# Nanobody mutations at the helical face of a Thermoproteaceae redox protein

The nanobody covers one face of a helix, an adjacent strand and a small neighboring patch on its target, a predicted redox protein from Thermoproteaceae annotated as a regulator of disulfide bond formation.

Target sequence: MEVYKTIKISGAHCLSPIELKRAIDEVPVGGILEVLTNDACARDDIPAWCRFTKNQLLSFEEVGDGWMRFLIRRTR

Starting nanobody, numbered sequentially along the chain: EVQLVESGGGVVQPGGSLRLSCAASGFTLSSSEMYWYRQAAGIERELIASIFSGSFTMYVDSVKGRFTISRDNSENTMYLQMNSLRAEDTGLYYCAKLKGPSIRITPLGLDELYWGQGTLVTVSS

Predicted complex (target, then binder):
């Protein structure tokens, strides 16, 4: 599983759909975006965004100290 | 028991406004992934908006800029403010709640949602 692009989002505020769209738009269709974040809202917001936009959440992992790792395949 | 009760539908003229309510019981709305769908006669239910965290809202293009989803956590109620209504907005409006935990790796199917009974919106010229 090859990651095309990695972004890191640090902060104590909720993500916006615009931030996620900007990141995924840089990834070719079929490619994988890795998101590393300690934004607590992301635990629920990133999976919800994937469902609404029909991008595929491939994996979720808690990696310590409040950090999380998401792998997202761009489907369109 | 999860229950969703929509209200606020009615008859309005084009260009008018309505505010729909979805009263929730049996779960905490603020920690749930919530949706609005609509269904016109002879058409499949259409996803139109979603809300999860307070500022994380999403809309399909056909309603963006005209509809606003919001919630009042103290009332355990979700709202849909519909402005600049058009004849094409006519239909049954449903609120829905995701059944399982937010962390899932499967696509959203209609059987993954709890549904209300709907409230009718008629936009007539």

The target helix presents acidic Asp44 and Asp45, nonpolar Ala48, Trp49 and Phe52, and basic Arg51. The binder's CDR2 lies against this helix, while CDR3 reaches the strand at target Leu58 and Phe60. Both chains have a Phe52.

All structures and outcomes here are computed, with a prediction rather than an experiment judging each mutant. Mutations are in the binder, and each mutant is made from and compared with the best design so far.

## 1. F56I

Phe56 in CDR2 spreads across target Leu15, Ser16, Pro17, Asp45 and Trp49. With isoleucine here, predicted binding is much stronger, and F56I is carried forward. Ile56 touches only target Pro17, but binder Phe52 gains contact with target Asp45 and Trp49. The smaller side chain probably lets that neighboring ring settle against the helix.

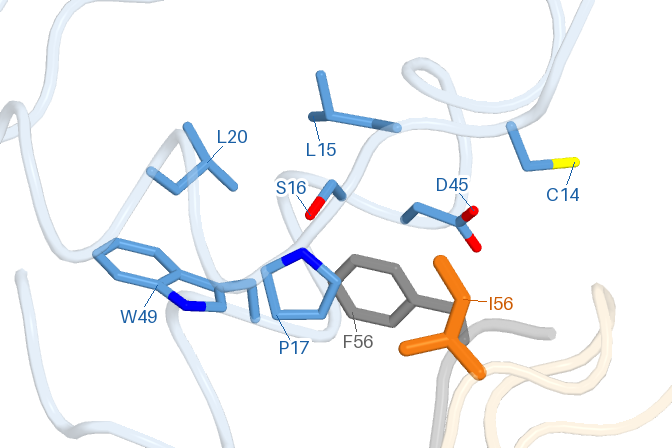
F56I, with the old side chain gray, the new one orange and target residues, including Pro17, Asp45 and Trp49, blue. Only one of the repeated predictions is pictured each time, with dashes for its possible hydrogen bonds; the text counts only contacts that most of the models share.

## 2. I105Q

Ile105 in CDR3 rests on Leu58 of the target strand. The calculation strongly disfavors glutamine. No reliable pose emerges, so the new contacts are unknown, although a polar amide is plausibly a poor partner for leucine.

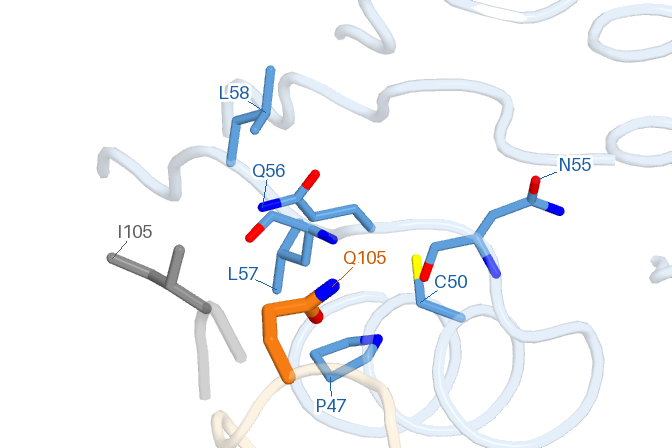
I105Q overlaid on the earlier design's pose, near target Leu57 and Leu58.

## 3. I105R

Arginine replaces the same isoleucine beside target Leu58. This mutant is a far poorer predicted binder. Arg105 lies against target Leu57 and Leu58 and hydrogen-bonds to the latter's backbone, but the cost of placing a charge among nonpolar side chains may outweigh these contacts.

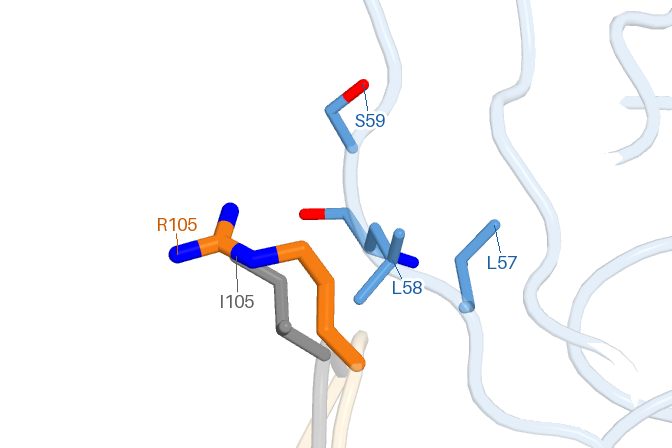
I105R beside target Leu57, Leu58 and Ser59.

## 4. F52I

Binder Phe52 in CDR2, which covers target Asp45, Ala48 and Trp49, becomes isoleucine. The modelled interface deteriorates sharply. Ile52 retains target Asp45 and Ala48 but misses Trp49, suggesting that the site needs the reach and flat shape of the ring as well as hydrophobicity.

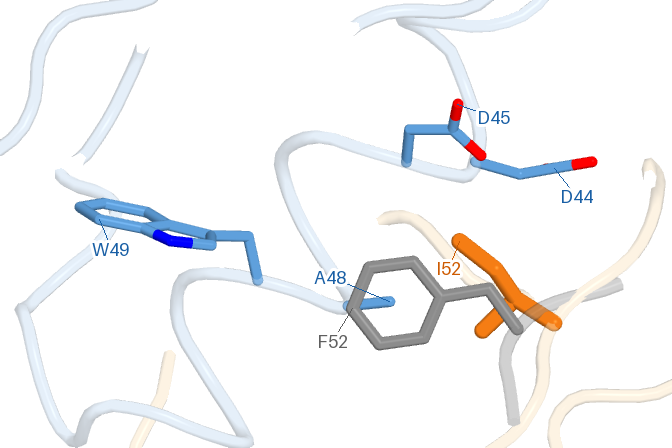
F52I with target Asp45, Ala48 and Trp49.

## 5. I105L

Ile105, in contact with target Leu58, changes to its isomer leucine. The mutation is predicted to stabilize the complex and is kept. Leu105 meets target Leu57, Leu58 and Ser59, and binder Ile56 picks up target Asp45. Moving the branch farther from the backbone seems to fit the strand better while keeping the contact nonpolar.

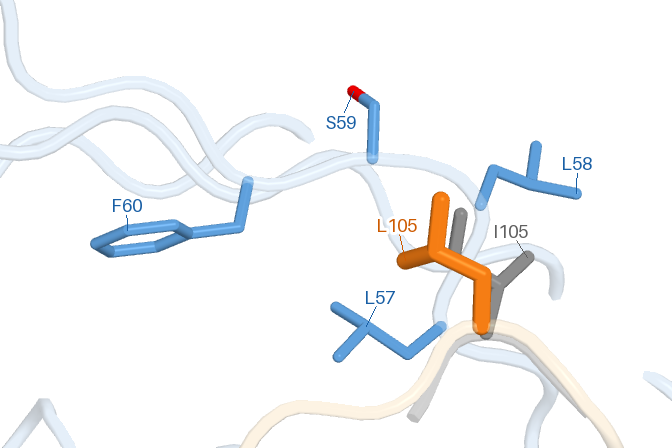
I105L along target Leu57, Leu58, Ser59 and Phe60.

## 6. M58L

Met58 in CDR2 sits among target Pro17, Trp49 and Phe52. Predicted binding is much weaker with leucine. The new side chain touches the same residues, so the contacts do not explain the result. Flexible, unbranched methionine may simply fit the space more closely.

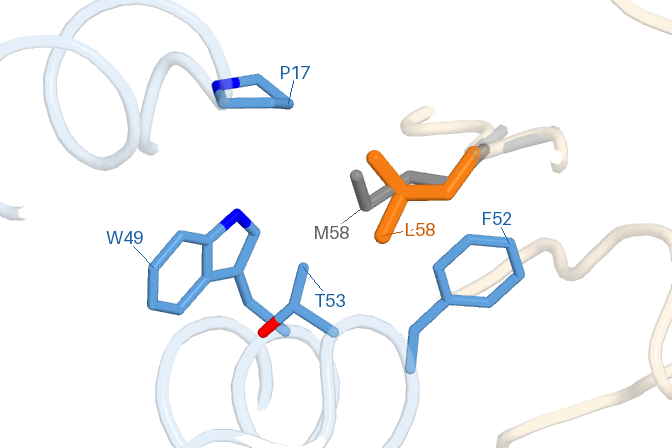
M58L among target Pro17, Trp49 and Phe52.

## 7. R104F

Arg104 in CDR3 only grazes target Arg51 and Leu57. Phenylalanine here is disfavored by the calculation. Its ring lies along the target strand from Leu57 to Phe60, and binder Leu105 and Thr106 gain contacts with the target helix. However, binder Ser102 loses its hydrogen bond and packing with target Asp44, and Leu105 leaves target Leu57. The rearranged loop apparently gives up more than it gains.

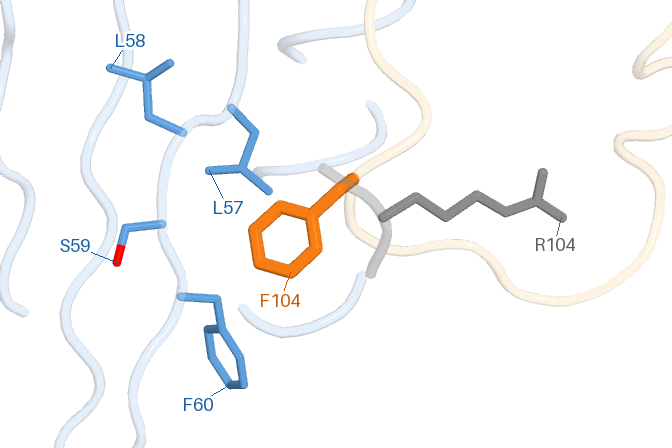
R104F next to the target segment from Leu57 to Phe60.

## 8. S50R

Ser50 in CDR2 lies against target Phe52. Arginine in its place is predicted to destabilize the complex severely. The mutant cannot be positioned with confidence, but a long, charged side chain may well lack room where serine fits.

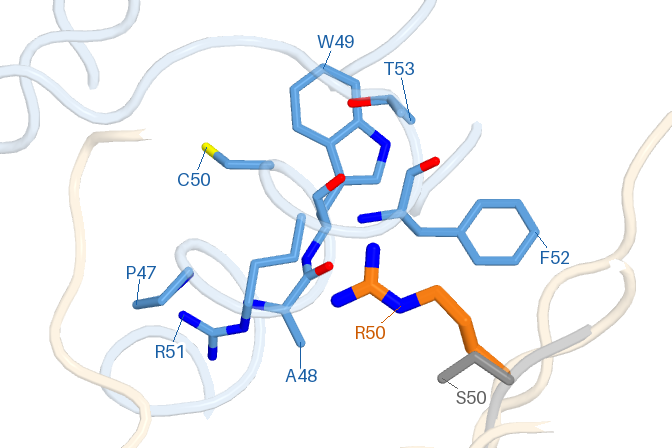
S50R superimposed on the earlier design's pose, with target Ala48, Arg51 and Phe52.

## 9. S50F

The same serine, next to target Phe52, becomes phenylalanine. The result is a much poorer predicted binder. Phe50 contacts target Ala48 and Phe52, and binder Tyr35 gains a hydrogen bond to target Arg51. Meanwhile, binder Phe52, Ser53 and Ile56 lose their respective contacts with target Trp49, Asp44 and Asp45. Bulk here probably pushes the rest of CDR2 out of place, which would also fit the arginine result.

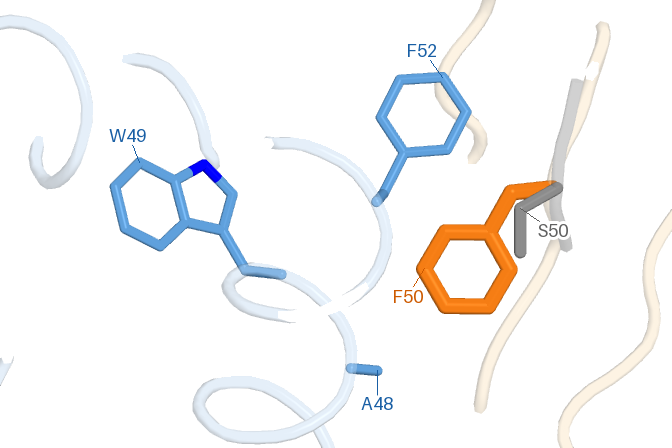
S50F facing target Ala48, Trp49 and Phe52.

## 10. G54S

Gly54 in CDR2 makes only glancing contact with target Asp45. With serine, the modelled interface improves, and G54S joins F56I and I105L in the best design so far. Ser54 hydrogen-bonds to target Asp45, while binder Ile56 loses contact with that residue. A small hydroxyl donor paired with the carboxylate is the likely source of the gain.

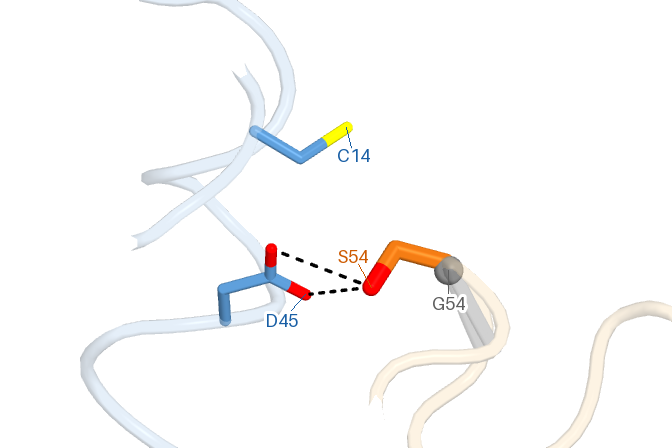
G54S near target Cys14 and Asp45.

## 11. M58Y

Binder Met58, now touching target Trp49 and Phe52, is exchanged for tyrosine. The calculation disfavors this mutant by a wide margin. Tyr58 keeps both contacts, adds target Pro17 and hydrogen-bonds to Trp49, but the binder shifts on the target. Together with M58L, this suggests a space that suits a flexible chain better than a branch or ring.

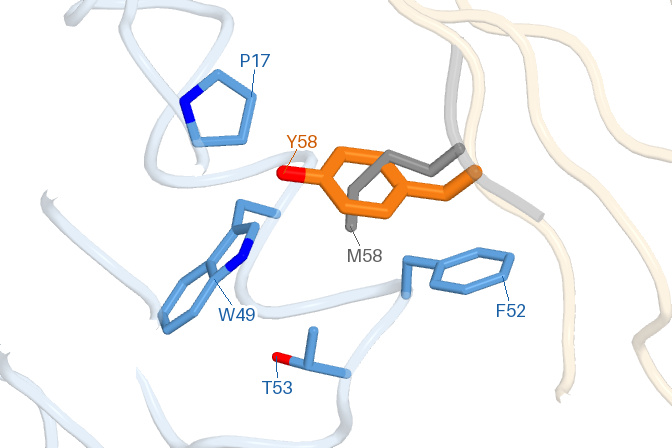
M58Y with target Pro17, Trp49, Phe52 and Thr53.

## 12. S53R

In the best design so far, Ser53 of CDR2 hydrogen-bonds to target Asp44. Arginine leaves predicted binding about the same, and serine stays. Arg53 rests against Asp44 without forming a salt bridge, and this contact may roughly compensate for the lost hydrogen bond.

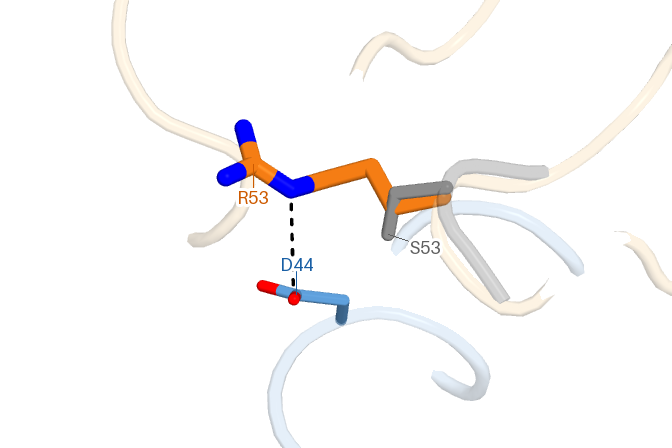
S53R beside target Asp44.

## 13. E33I

Glu33 in CDR1 touches target Ala48 and forms a salt bridge with target Arg51. Isoleucine is predicted to destabilize the complex. Ile33 still meets Ala48, and binder Ile103 gains target Pro47, but Arg51 loses both the salt bridge and its contact with binder Leu98. The missing charge pair is the likeliest cause.

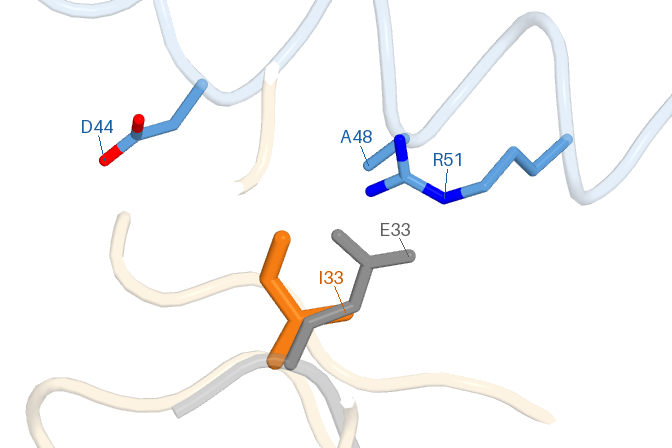
E33I with target Asp44, Ala48 and Arg51.

## 14. F52T

Threonine replaces binder Phe52, whose ring contacts target Asp45, Ala48 and Trp49. Predicted binding is far weaker. There is no dependable pose to inspect, but as with isoleucine, a short, branched side chain probably cannot fill the ring's place.

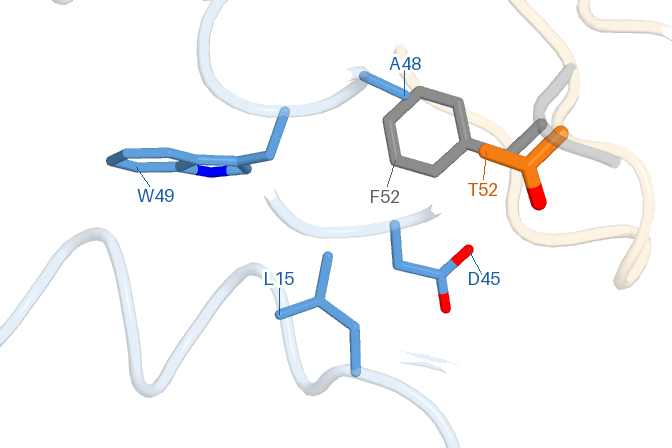
F52T placed on the earlier design's pose, near target Asp45, Ala48 and Trp49.

## 15. Y35D

Tyr35 in CDR1 just brushes target Arg51. The calculation rates aspartate about equal, and the mutation is not kept. Asp35 makes no consistent target contact. Binder Ser54 gains target Cys41, while binder Leu98 and Leu105 lose target Arg51 and Leu58, respectively. The tyrosine seems to contribute little directly.

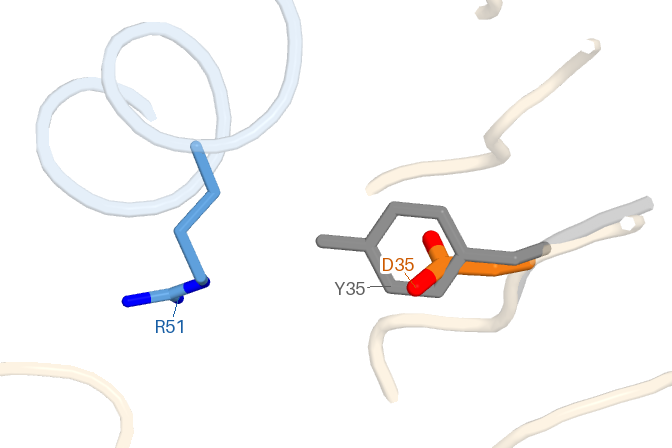
Y35D and target Arg51.

## 16. F52Y

Tyrosine adds a hydroxyl to binder Phe52, which lies on target Asp45, Ala48 and Trp49. This mutation is predicted to destabilize the complex greatly. The pose is uncertain, leaving the cause open. The ring's tip may have neither room nor a polar partner for the hydroxyl.

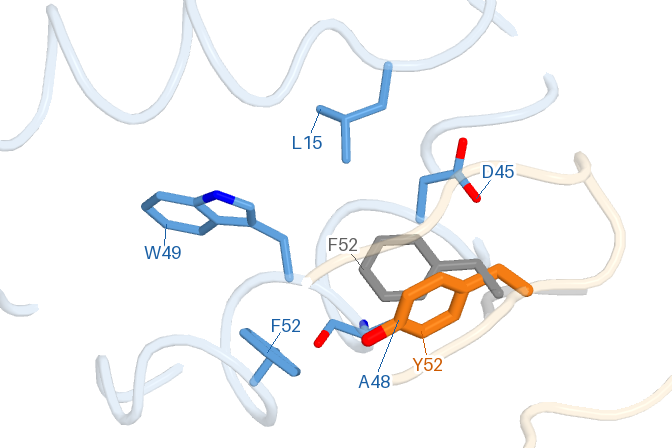
F52Y overlaid on the earlier design's pose, with target Leu15, Asp45, Ala48 and Trp49.

## 17. S53G

Glycine removes the side chain of binder Ser53, the hydrogen-bond partner of target Asp44. The modelled interface deteriorates. Gly53 only skims target Asp45, and although binder Ile56 gains that residue, binder Phe52 loses target Trp49. Since arginine is tolerated, the position may need some contact with Asp44, or a backbone less flexible than glycine's.

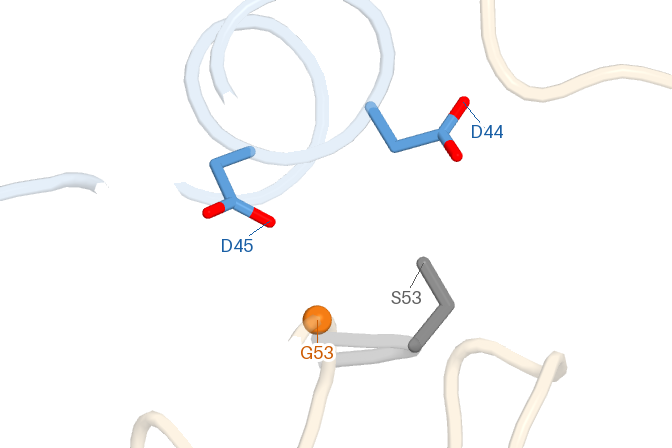
S53G near target Asp44 and Asp45.

## 18. L98D

Leu98 in CDR3 leans on target Arg51. Aspartate makes a much poorer predicted binder. Despite its opposite charge, Asp98 hardly reaches Arg51. Binder Ser53 also loses its hydrogen bond to target Asp44, and binder Ile103 leaves target Arg43. Y35D loses the Leu98 contact without a penalty, so the cost here may come from putting a carboxylate in a nonpolar position.

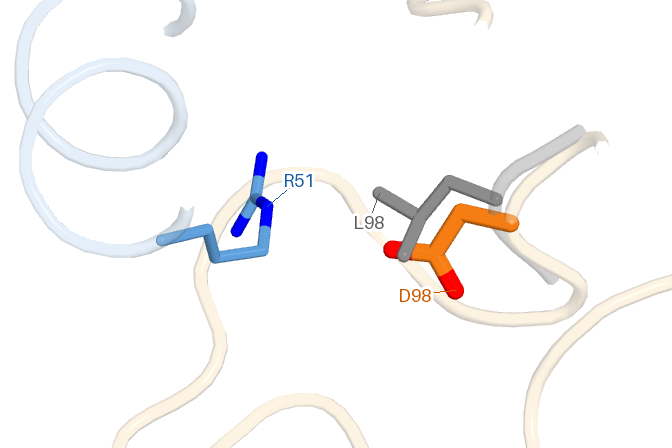
L98D beside target Arg51.

## The best design and what the target wants

The best design overall carries F56I, I105L and G54S. Its predicted binding is much stronger than that of the starting nanobody, and its interface is modelled with confidence.

Final sequence: EVQLVESGGGVVQPGGSLRLSCAASGFTLSSSEMYWYRQAAGIERELIASIFSSSITMYVDSVKGRFTISRDNSENTMYLQMNSLRAEDTGLYYCAKLKGPSIRLTPLGLDELYWGQGTLVTVSS

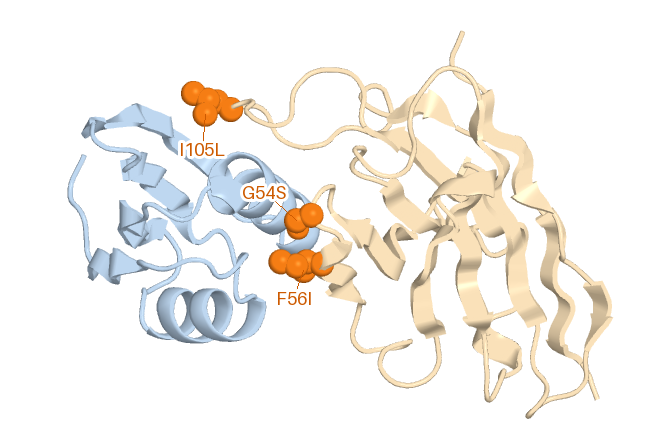
The final complex, with the target pale blue, the binder pale orange and the side chains changed by G54S, F56I and I105L as orange spheres.

On the nonpolar face of the target helix, the predictions favor a closely fitted CDR2. That means phenylalanine at binder position 52 against target Ala48 and Trp49, methionine at 58 against target Trp49 and Phe52, a small residue at 50, and isoleucine rather than phenylalanine at 56 beside target Pro17. Along the target strand, they favor leucine at binder position 105.

Around the target's charges, they favor serine at binder position 54 for Asp45, serine or arginine at 53 for Asp44, and glutamate at 33 with leucine at 98 for Arg51. The hydrogen bond from binder Ser102 to target Asp44 may also be worth preserving, although no mutant isolates it.

The predictions disfavor bulk at binder position 50, every replacement tried at 52 and 58, glycine at 53, aspartate at 98, phenylalanine at 104, and polar or charged residues at 105. Extra contacts alone are a poor guide: several mutants that touch more of the target at the mutated position are poorer predicted binders.